Picture a surface that is mostly grease with a few charges around it. That is the problem this site poses: a binder must bury oily side chains against Phe21, Leu37, Leu63 and Phe78, yet live beside Asp31, Asp66 and Lys74.

The target is a DUF3243 domain-containing protein from Bacillota, and the binder is a 76-residue minibinder. All structures and binding effects described here are computed predictions; none has been measured.

Target sequence: MNTSHITEGLDPRKAALINNFANIAKGKGSDEMLPLLLAVSNKAKKEGISFTQDETNAIINILRDDMNPEQQGKLDLFMQMLKNA

Starting binder: QSFEILLLLFFVKALKSGDEKAMIAIMAIVIYFQTGGDPEEARREFRRLFRENPEFFDSDLSEEEFEEIFFRSLEQ

In silico complex, binder last:
């Protein structure tokens, strides 16, 4: 996963969080995903790192732009699930 | 919102690699939090999404395998 475009305009701490997460996640399967997610999320919370809605939307658009229509459809369904939270 | 961004990144990674198990695990996490941490209610909601979106959930996974991944993802 290419994270350089995602992090280009972000606060260095937010960029580091995303890059560290992407790097650690490279070798992880589904069985290890939840513990990793919780660990990184907890670290972000302790450091006061959060993303605005505008930042989140910009990241989504960048990721979506690198997808084919089938992948975009699946991403859109996932985003609908997140909005219902 | 850092949690949502991390979930998104995992989902995109799984989507690009075709890792259906990973996509299911991420969706289970989202549904679990949406239902207030009730595993039975979360499982029913996941099954509803499965039935309503067959193109999203490819036929390679059985219902039992979906449930196994879901349960494992909710170790907490």
């Amino acid at each position: 996963m290419n994270t350089s475009h995602i992090t280009e305009g972000l606060d260095p701490r937010k960029a580091a969080l995303i890059n560290n997460f992407a790097n650690i996640a490279k070798g992880k399967g589904s069985d290890e995903m939840l513990p990793l997610l919780l660990a990184v999320s907890n670290k972000a919370k302790k450091e006061g790192i959060s993303f605005t809605q505008d930042e989140t939307n910009a990241i989504i658009n960048i990721l979506r732009d690198d997808m084919n229509p089938e992948q975009q459809g699946k991403l859109d369904l996932f985003m609908q699930m997140l909005k219902n939270a | 919102q850092s949690f949502e961004i991390l979930l998104l990144l995992f989902f995109v990674k799984a989507l690009k690699s075709g890792d259906e198990k990973a996509m299911i695990a991420i969706m289970a996490i989202v549904i679990y939090f949406q239902t207030g941490g009730d595993p039975e209610e979360a499982r029913r909601e996941f099954r509803r999404l499965f039935r309503e979106n067959p193109e999203f959930f490819d036929s390679d996974l059985s219902e039992e395998e979906f449930e196994e991944i879901f349960f494992r993802s909710l170790e907490q």

Helix 1 of the binder supplies most of the greasy contacts, helix 2 adds a second row, and helix 3, the loops and helix 4 touch the edges. Each mutant below is built on the incumbent, the best design so far. Pause after the mutations and guess.

## L15T, K21H and A25F

Leu15, on helix 1, packs against the target's Met67, Gln71 and Lys74. On helix 2, Lys21 only grazes the target's Ser30, while Ala25 packs on it. Predicted affinity is essentially unchanged, so the incumbent stays. Thr15 keeps all three of its neighbors, His21 finds no steady partner, and Phe25 adds the target's Leu34. Meanwhile the binder's Phe10 loses Leu36 and Leu37, so gains and losses may roughly cancel.

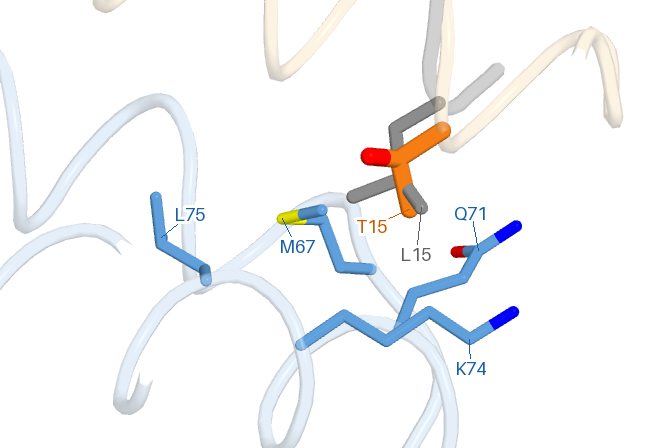
Binder mutation L15T near target Met67, Gln71, Lys74 and Leu75, with the old side chain gray, the new one orange and the target blue. Here and below, any dashes link polar atoms that lie close in one sampled model; the text goes by what most predictions agree on, which may be fewer bonds.

## F10M, V12A and I31F

Phe10, mid-helix 1, reaches the target's Phe21, Ala25, Met33, Leu36 and Leu37. Val12 packs on Met1, Leu63 and Met67, and Ile31, on helix 2, on Met81. This mutant is more likely to bind, by the model, and becomes the incumbent. Met10 keeps Phe21, Met33 and Leu37; Ala12 keeps only Leu63; Phe31 still covers Met81. Slimmer side chains on helix 1 may let the helix settle better, but the three mutations are not separated.

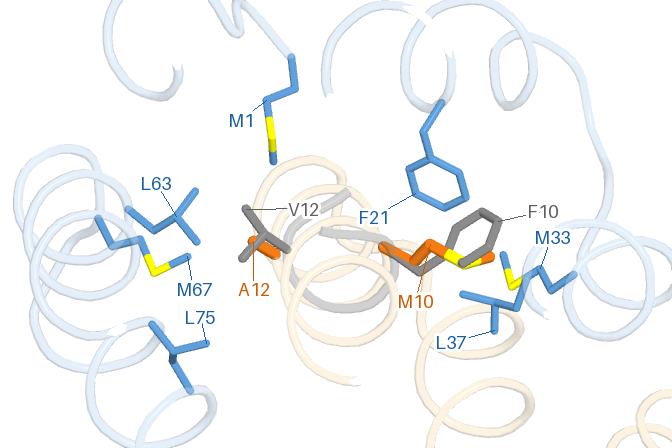
Binder mutations F10M and V12A near target Met1, Phe21, Met33, Leu37, Leu63, Met67 and Leu75.

## S2L, L9I and R72K

Ser2, at the start of helix 1, hydrogen-bonds through its side chain to the backbone of the target's Ile49. Leu9 packs on Met1, Ile18 and Phe21, and Arg72, on helix 4, lies loosely near Asp31. The mutant ranks level with the incumbent, which stays. Leu2 gives up the hydrogen bond for greasy contact with the target's Leu17, Ala44 and Phe51, probably an even trade. Ile9 keeps only Ile18, and Lys72 stays as loose as Arg72 was.

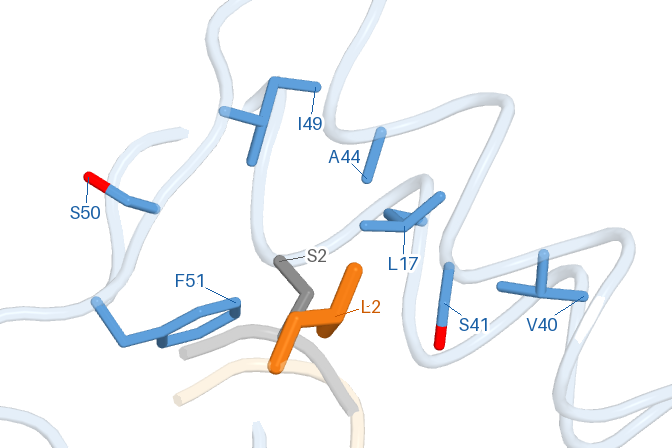
Binder mutation S2L near target Leu17, Val40, Ser41, Ala44, Ile49, Ser50 and Phe51.

## L8I, K13L and F46M

Leu8 packs on the target's Leu63 and Met79, and Lys13, also on helix 1, lies against Met1. Phe46, on helix 3, has no steady target contact. Predicted binding is stronger, and this mutant is the new incumbent. Ile8 now meets Ile60, Met79 and Leu82, while Leu13 keeps Met1 and adds Ala22. Swapping a charged side chain for a greasy one plausibly suits that oily patch. Met46 still touches nothing steadily.

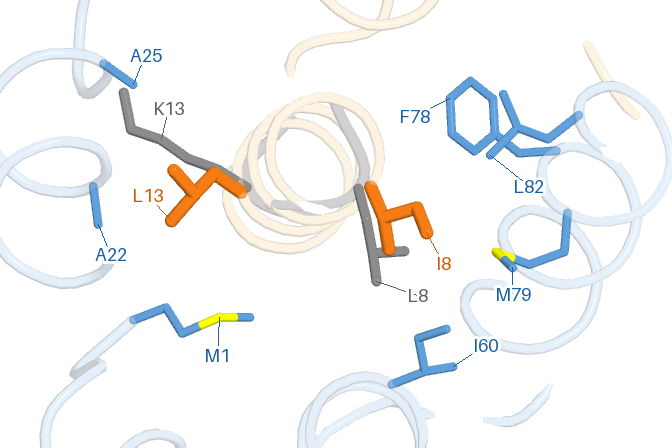
Binder mutations L8I and K13L near target Met1, Ala22, Ala25, Ile60, Phe78, Met79 and Leu82.

## L6D and M10L

Leu6 sits in the middle of the helix 1 contact, against the target's Phe21, Val40 and Ser41. Met10, one turn on, covers Phe21, Met33 and Leu37. Together, these mutations are predicted to destabilize the complex severely, and the incumbent stays. Asp6 hydrogen-bonds to Ser41 but loses Phe21 and Val40; Leu10 keeps only Leu37. A negative charge placed among greasy residues is the likeliest culprit, though M10L may contribute.

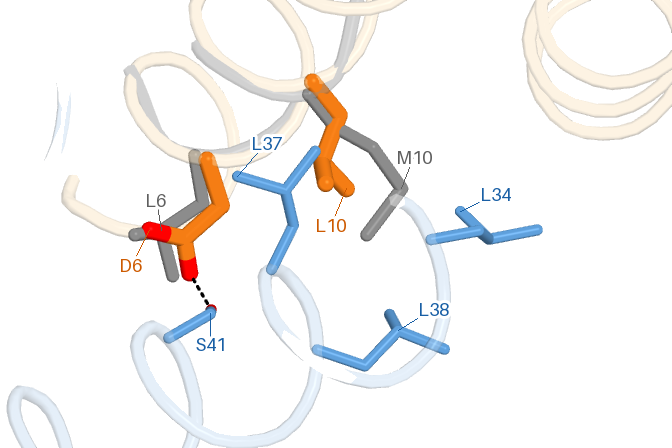
Binder mutations L6D and M10L near target Leu34, Leu37, Leu38 and Ser41, with the old binder laid onto the new pose.

## F11I and F56Y

Phe11, on helix 1, packs on the target's Leu75 and Phe78. Phe56, in the loop after helix 3, packs on Lys74 and Leu77, and its backbone hydrogen-bonds to Lys74. The mutant is less likely to bind, by the model, so it is set aside. Ile11 holds Phe78 but drops Leu75, perhaps because it is smaller than Phe. Tyr56 keeps its partners and adds Gly73, so the contacts give no complaint against it.

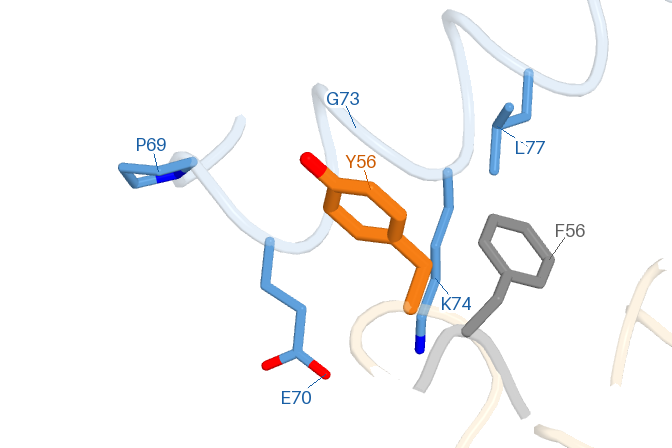
Binder mutation F56Y near target Pro69, Glu70, Gly73, Lys74 and Leu77.

## F33H and R72Y

Phe33, near the end of helix 2, packs on the target's Leu34. Arg72 now forms a salt bridge with Asp31. Predicted affinity falls, and the incumbent stays. His33 only brushes Leu34, as might be expected of a smaller, more polar ring. Tyr72 still packs on Asp31, but without the salt bridge. Either change could carry the cost.

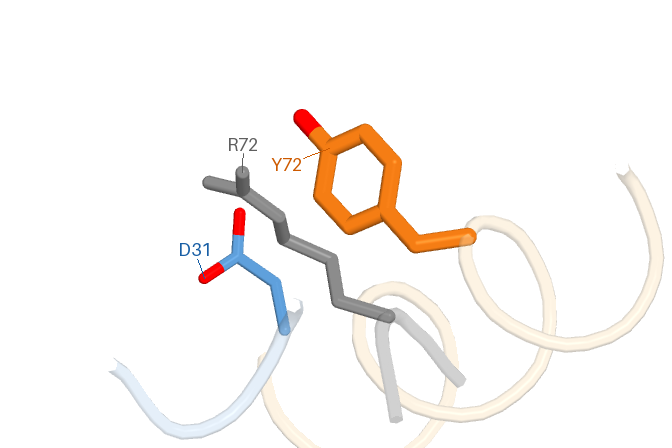
Binder mutation R72Y near target Asp31, with the old binder laid onto the new pose.

## I26L and N53L

Ile26, on helix 2, packs on the target's Met33 and Phe78; Asn53, in the loop after helix 3, lies on Leu77. This mutant ranks lower and is not carried forward. Yet both leucines keep exactly the partners of the residues they replace, and the binder's Leu7 even picks up Phe78. The contacts do not explain the drop.

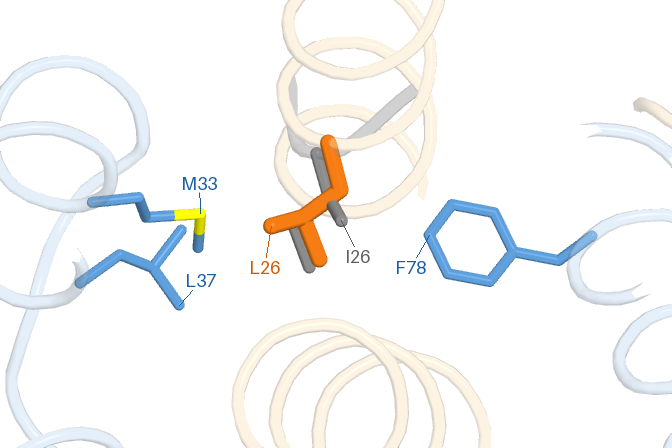
Binder mutation I26L near target Met33, Leu37 and Phe78.

## L9Y, F11Q and R72N

In the incumbent, Leu9 packs on the target's Ile18, Phe21 and Leu63. Phe11 covers Leu75 and Phe78, and Arg72 pairs with Asp31. The three mutations are predicted to destabilize the complex, and the incumbent stands. Tyr9 reaches Ile6, Phe21, Ala22 and Leu63, so it lacks no company. Gln11 loses Leu75, and Asn72 touches nothing steadily. A polar side chain in Phe11's greasy spot may well hurt, but the lost salt bridge could too.

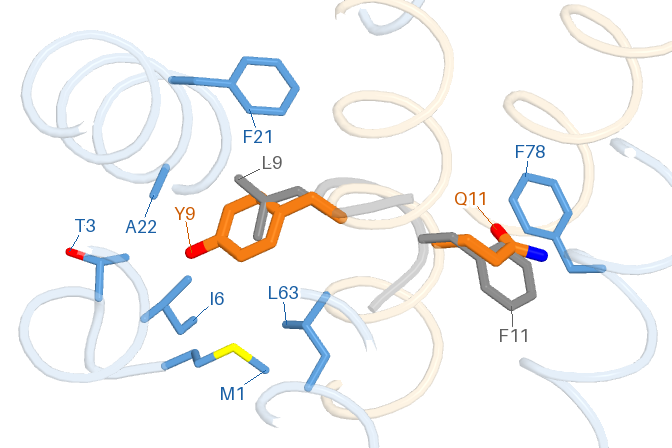
Binder mutations L9Y and F11Q near target Met1, Thr3, Ile6, Phe21, Ala22, Leu63 and Phe78.

## L7Y, M27R and F56L

Leu7, on helix 1, packs on the target's Leu37. Met27, on helix 2, packs on Phe78 and Met81, and Phe56 holds Lys74 and Leu77. Predicted binding is weaker, so nothing changes hands. Tyr7 gains Phe78 and Leu82, and Arg27 keeps both its partners. Leu56 keeps Leu77 but loses Lys74, including the backbone hydrogen bond. A positive charge against oily Phe78 and Met81 is one plausible cost among three mutations.

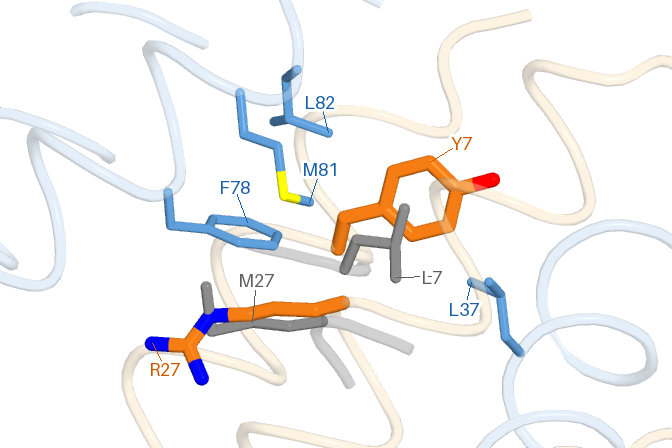
Binder mutations L7Y and M27R near target Leu37, Phe78, Met81 and Leu82.

## L7V, R72Y and E75F

Here is Leu7 again, on the target's Leu37, and Arg72, paired with Asp31. Glu75, in the tail after helix 4, has no steady contact. The mutant comes out about even with the incumbent, which is kept. Val7 holds Leu37 and adds Phe78; Tyr72 merely skims Ser30 and Asp31; Phe75 still reaches nothing steadily. So losing the Arg72 salt bridge need not lower the prediction, at least in this company.

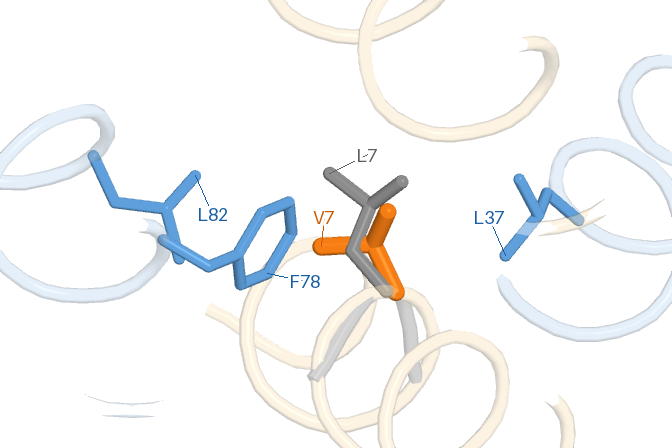
Binder mutation L7V near target Leu37, Phe78 and Leu82.

## I8L and F11L

Ile8 packs on the target's Ile60, Met79 and Leu82, and Phe11 on Leu75 and Phe78. The mutant is less likely to bind, by the model, and the incumbent remains. Leu8 keeps only Ile60, whereas Leu11 keeps both of its partners. Leu and Ile are equally greasy, so the different branching at position 8 may matter, but losing the aromatic ring at position 11 could contribute.

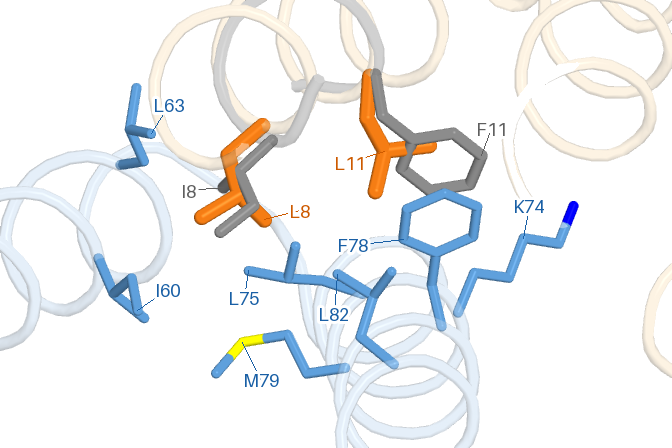
Binder mutations I8L and F11L near target Ile60, Leu63, Lys74, Leu75, Phe78, Met79 and Leu82.

## I5M and F31W

Ile5, near the start of helix 1, packs on the target's Phe51, Thr56 and Ile59. Phe31, on helix 2, packs on Met81. Predicted affinity falls with this pair, and the incumbent stays. Met5 trades Ile59 for Ile18, and Trp31 still rests on Met81. Met's longer, more flexible chain may fit less well at position 5, though the bulkier Trp31 is equally open to suspicion.

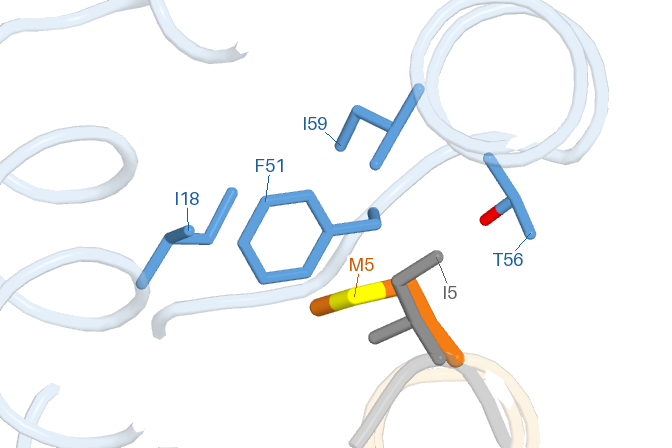
Binder mutation I5M near target Ile18, Phe51, Thr56 and Ile59.

## L7M, A25V and F31I

Leu7 packs on the target's Leu37, Ala25 on Ser30 and Phe31 on Met81. The mutant ranks lower and is dropped. Met7 adds Phe78, Val25 adds Met33, and Ile31 keeps Met81. On contacts alone you might expect a gain. The binder's Phe56 does lose its backbone hydrogen bond to Lys74, but that hardly settles the matter.

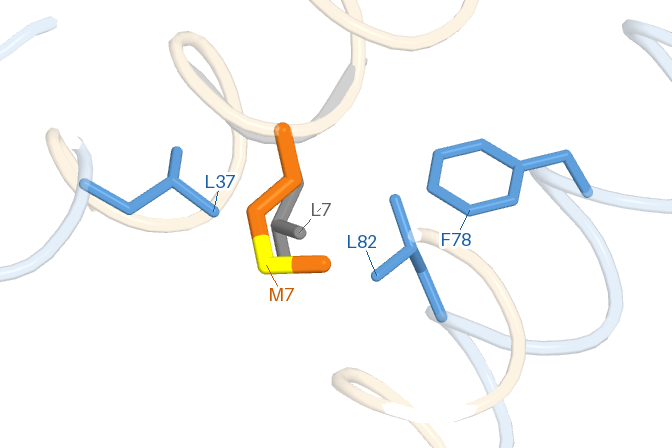
Binder mutation L7M near target Leu37, Phe78 and Leu82.

## L9I and L49F

Leu9 packs on the target's Ile18, Phe21 and Leu63, and Leu49, on helix 3, on Leu77. Together the mutations are predicted to stabilize the complex, and this mutant takes over as the incumbent. Ile9 keeps Ile18 and Phe21 and swaps Leu63 for Ile59. Phe49 holds Leu77 and adds Met81, as a larger aromatic side chain plausibly can. Ser2's hydrogen bond to Ile49 disappears here, evidently without sinking the prediction.

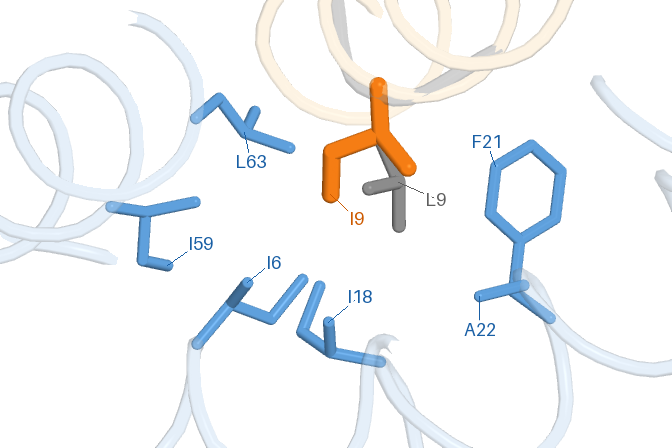
Binder mutation L9I near target Ile6, Ile18, Phe21, Ala22, Ile59 and Leu63.

## I26V and F50R

Ile26 packs on the target's Met33 and Phe78, while Phe50, on helix 3, has no steady contact. Predicted binding is stronger, and the mutant becomes the incumbent. The smaller Val26 keeps Phe78 and gives up Met33, which the binder's Ala22 now meets. Arg50 remains without a steady partner, so the contacts cannot say how the two mutations share the gain.

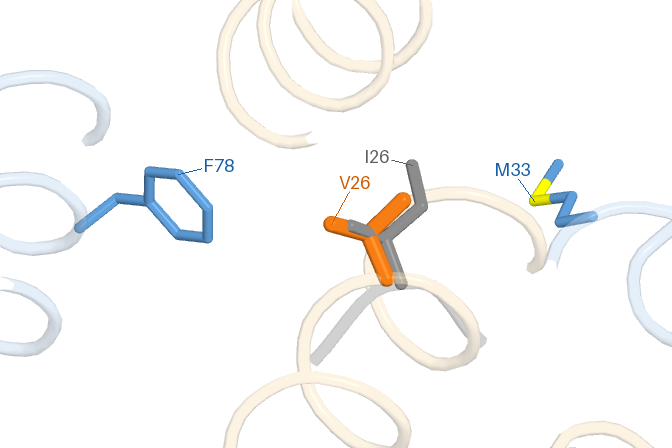
Binder mutation I26V near target Met33 and Phe78.

## What this target wants

That last mutant is the best design overall, predicted to bind far better than the start.

Final binder: QSFEILLIIMFALALKSGDEKAMIAVMAIVFYFQTGGDPEEARREMRRFRRENPEFFDSDLSEEEFEEIFFRSLEQ

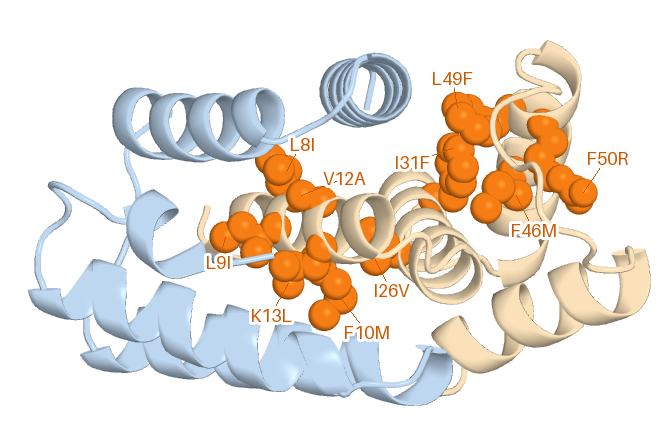
The whole final complex, target pale blue and binder pale orange, with side chains that differ from the start as orange spheres.

The predictions favor a greasy helix 1. Position 6 wants an oily side chain such as Leu against Phe21 and Val40; avoid a negative charge there. Position 10 does well with Met, and position 13 with Leu. Ile looks favorable at position 8, and at position 9 it is neutral in one mutant and part of a gain in another. Keep Phe at position 11: Ile, Gln and Leu all appear in weaker mutants, though never alone. Position 7 accepts Leu or Val, while Tyr and Met come with losses.

On helix 2, Val at 26 and Phe at 31 look best, facing Phe78 and Met81. Met27 and Phe33 are worth keeping greasy. Phe49 and Phe56 extend the cover over Leu77.

Polar contacts matter at the rim, but less clearly. Arg72 can pair with Asp31, yet its replacements range from neutral to worse. Ser2's hydrogen bond also looks dispensable. One loose end is the binder's Asp58, which sits near the target's Glu70, like charge beside like; no mutant tests it.

Most of these mutations travel in groups, so treat each preference as a lead to test singly.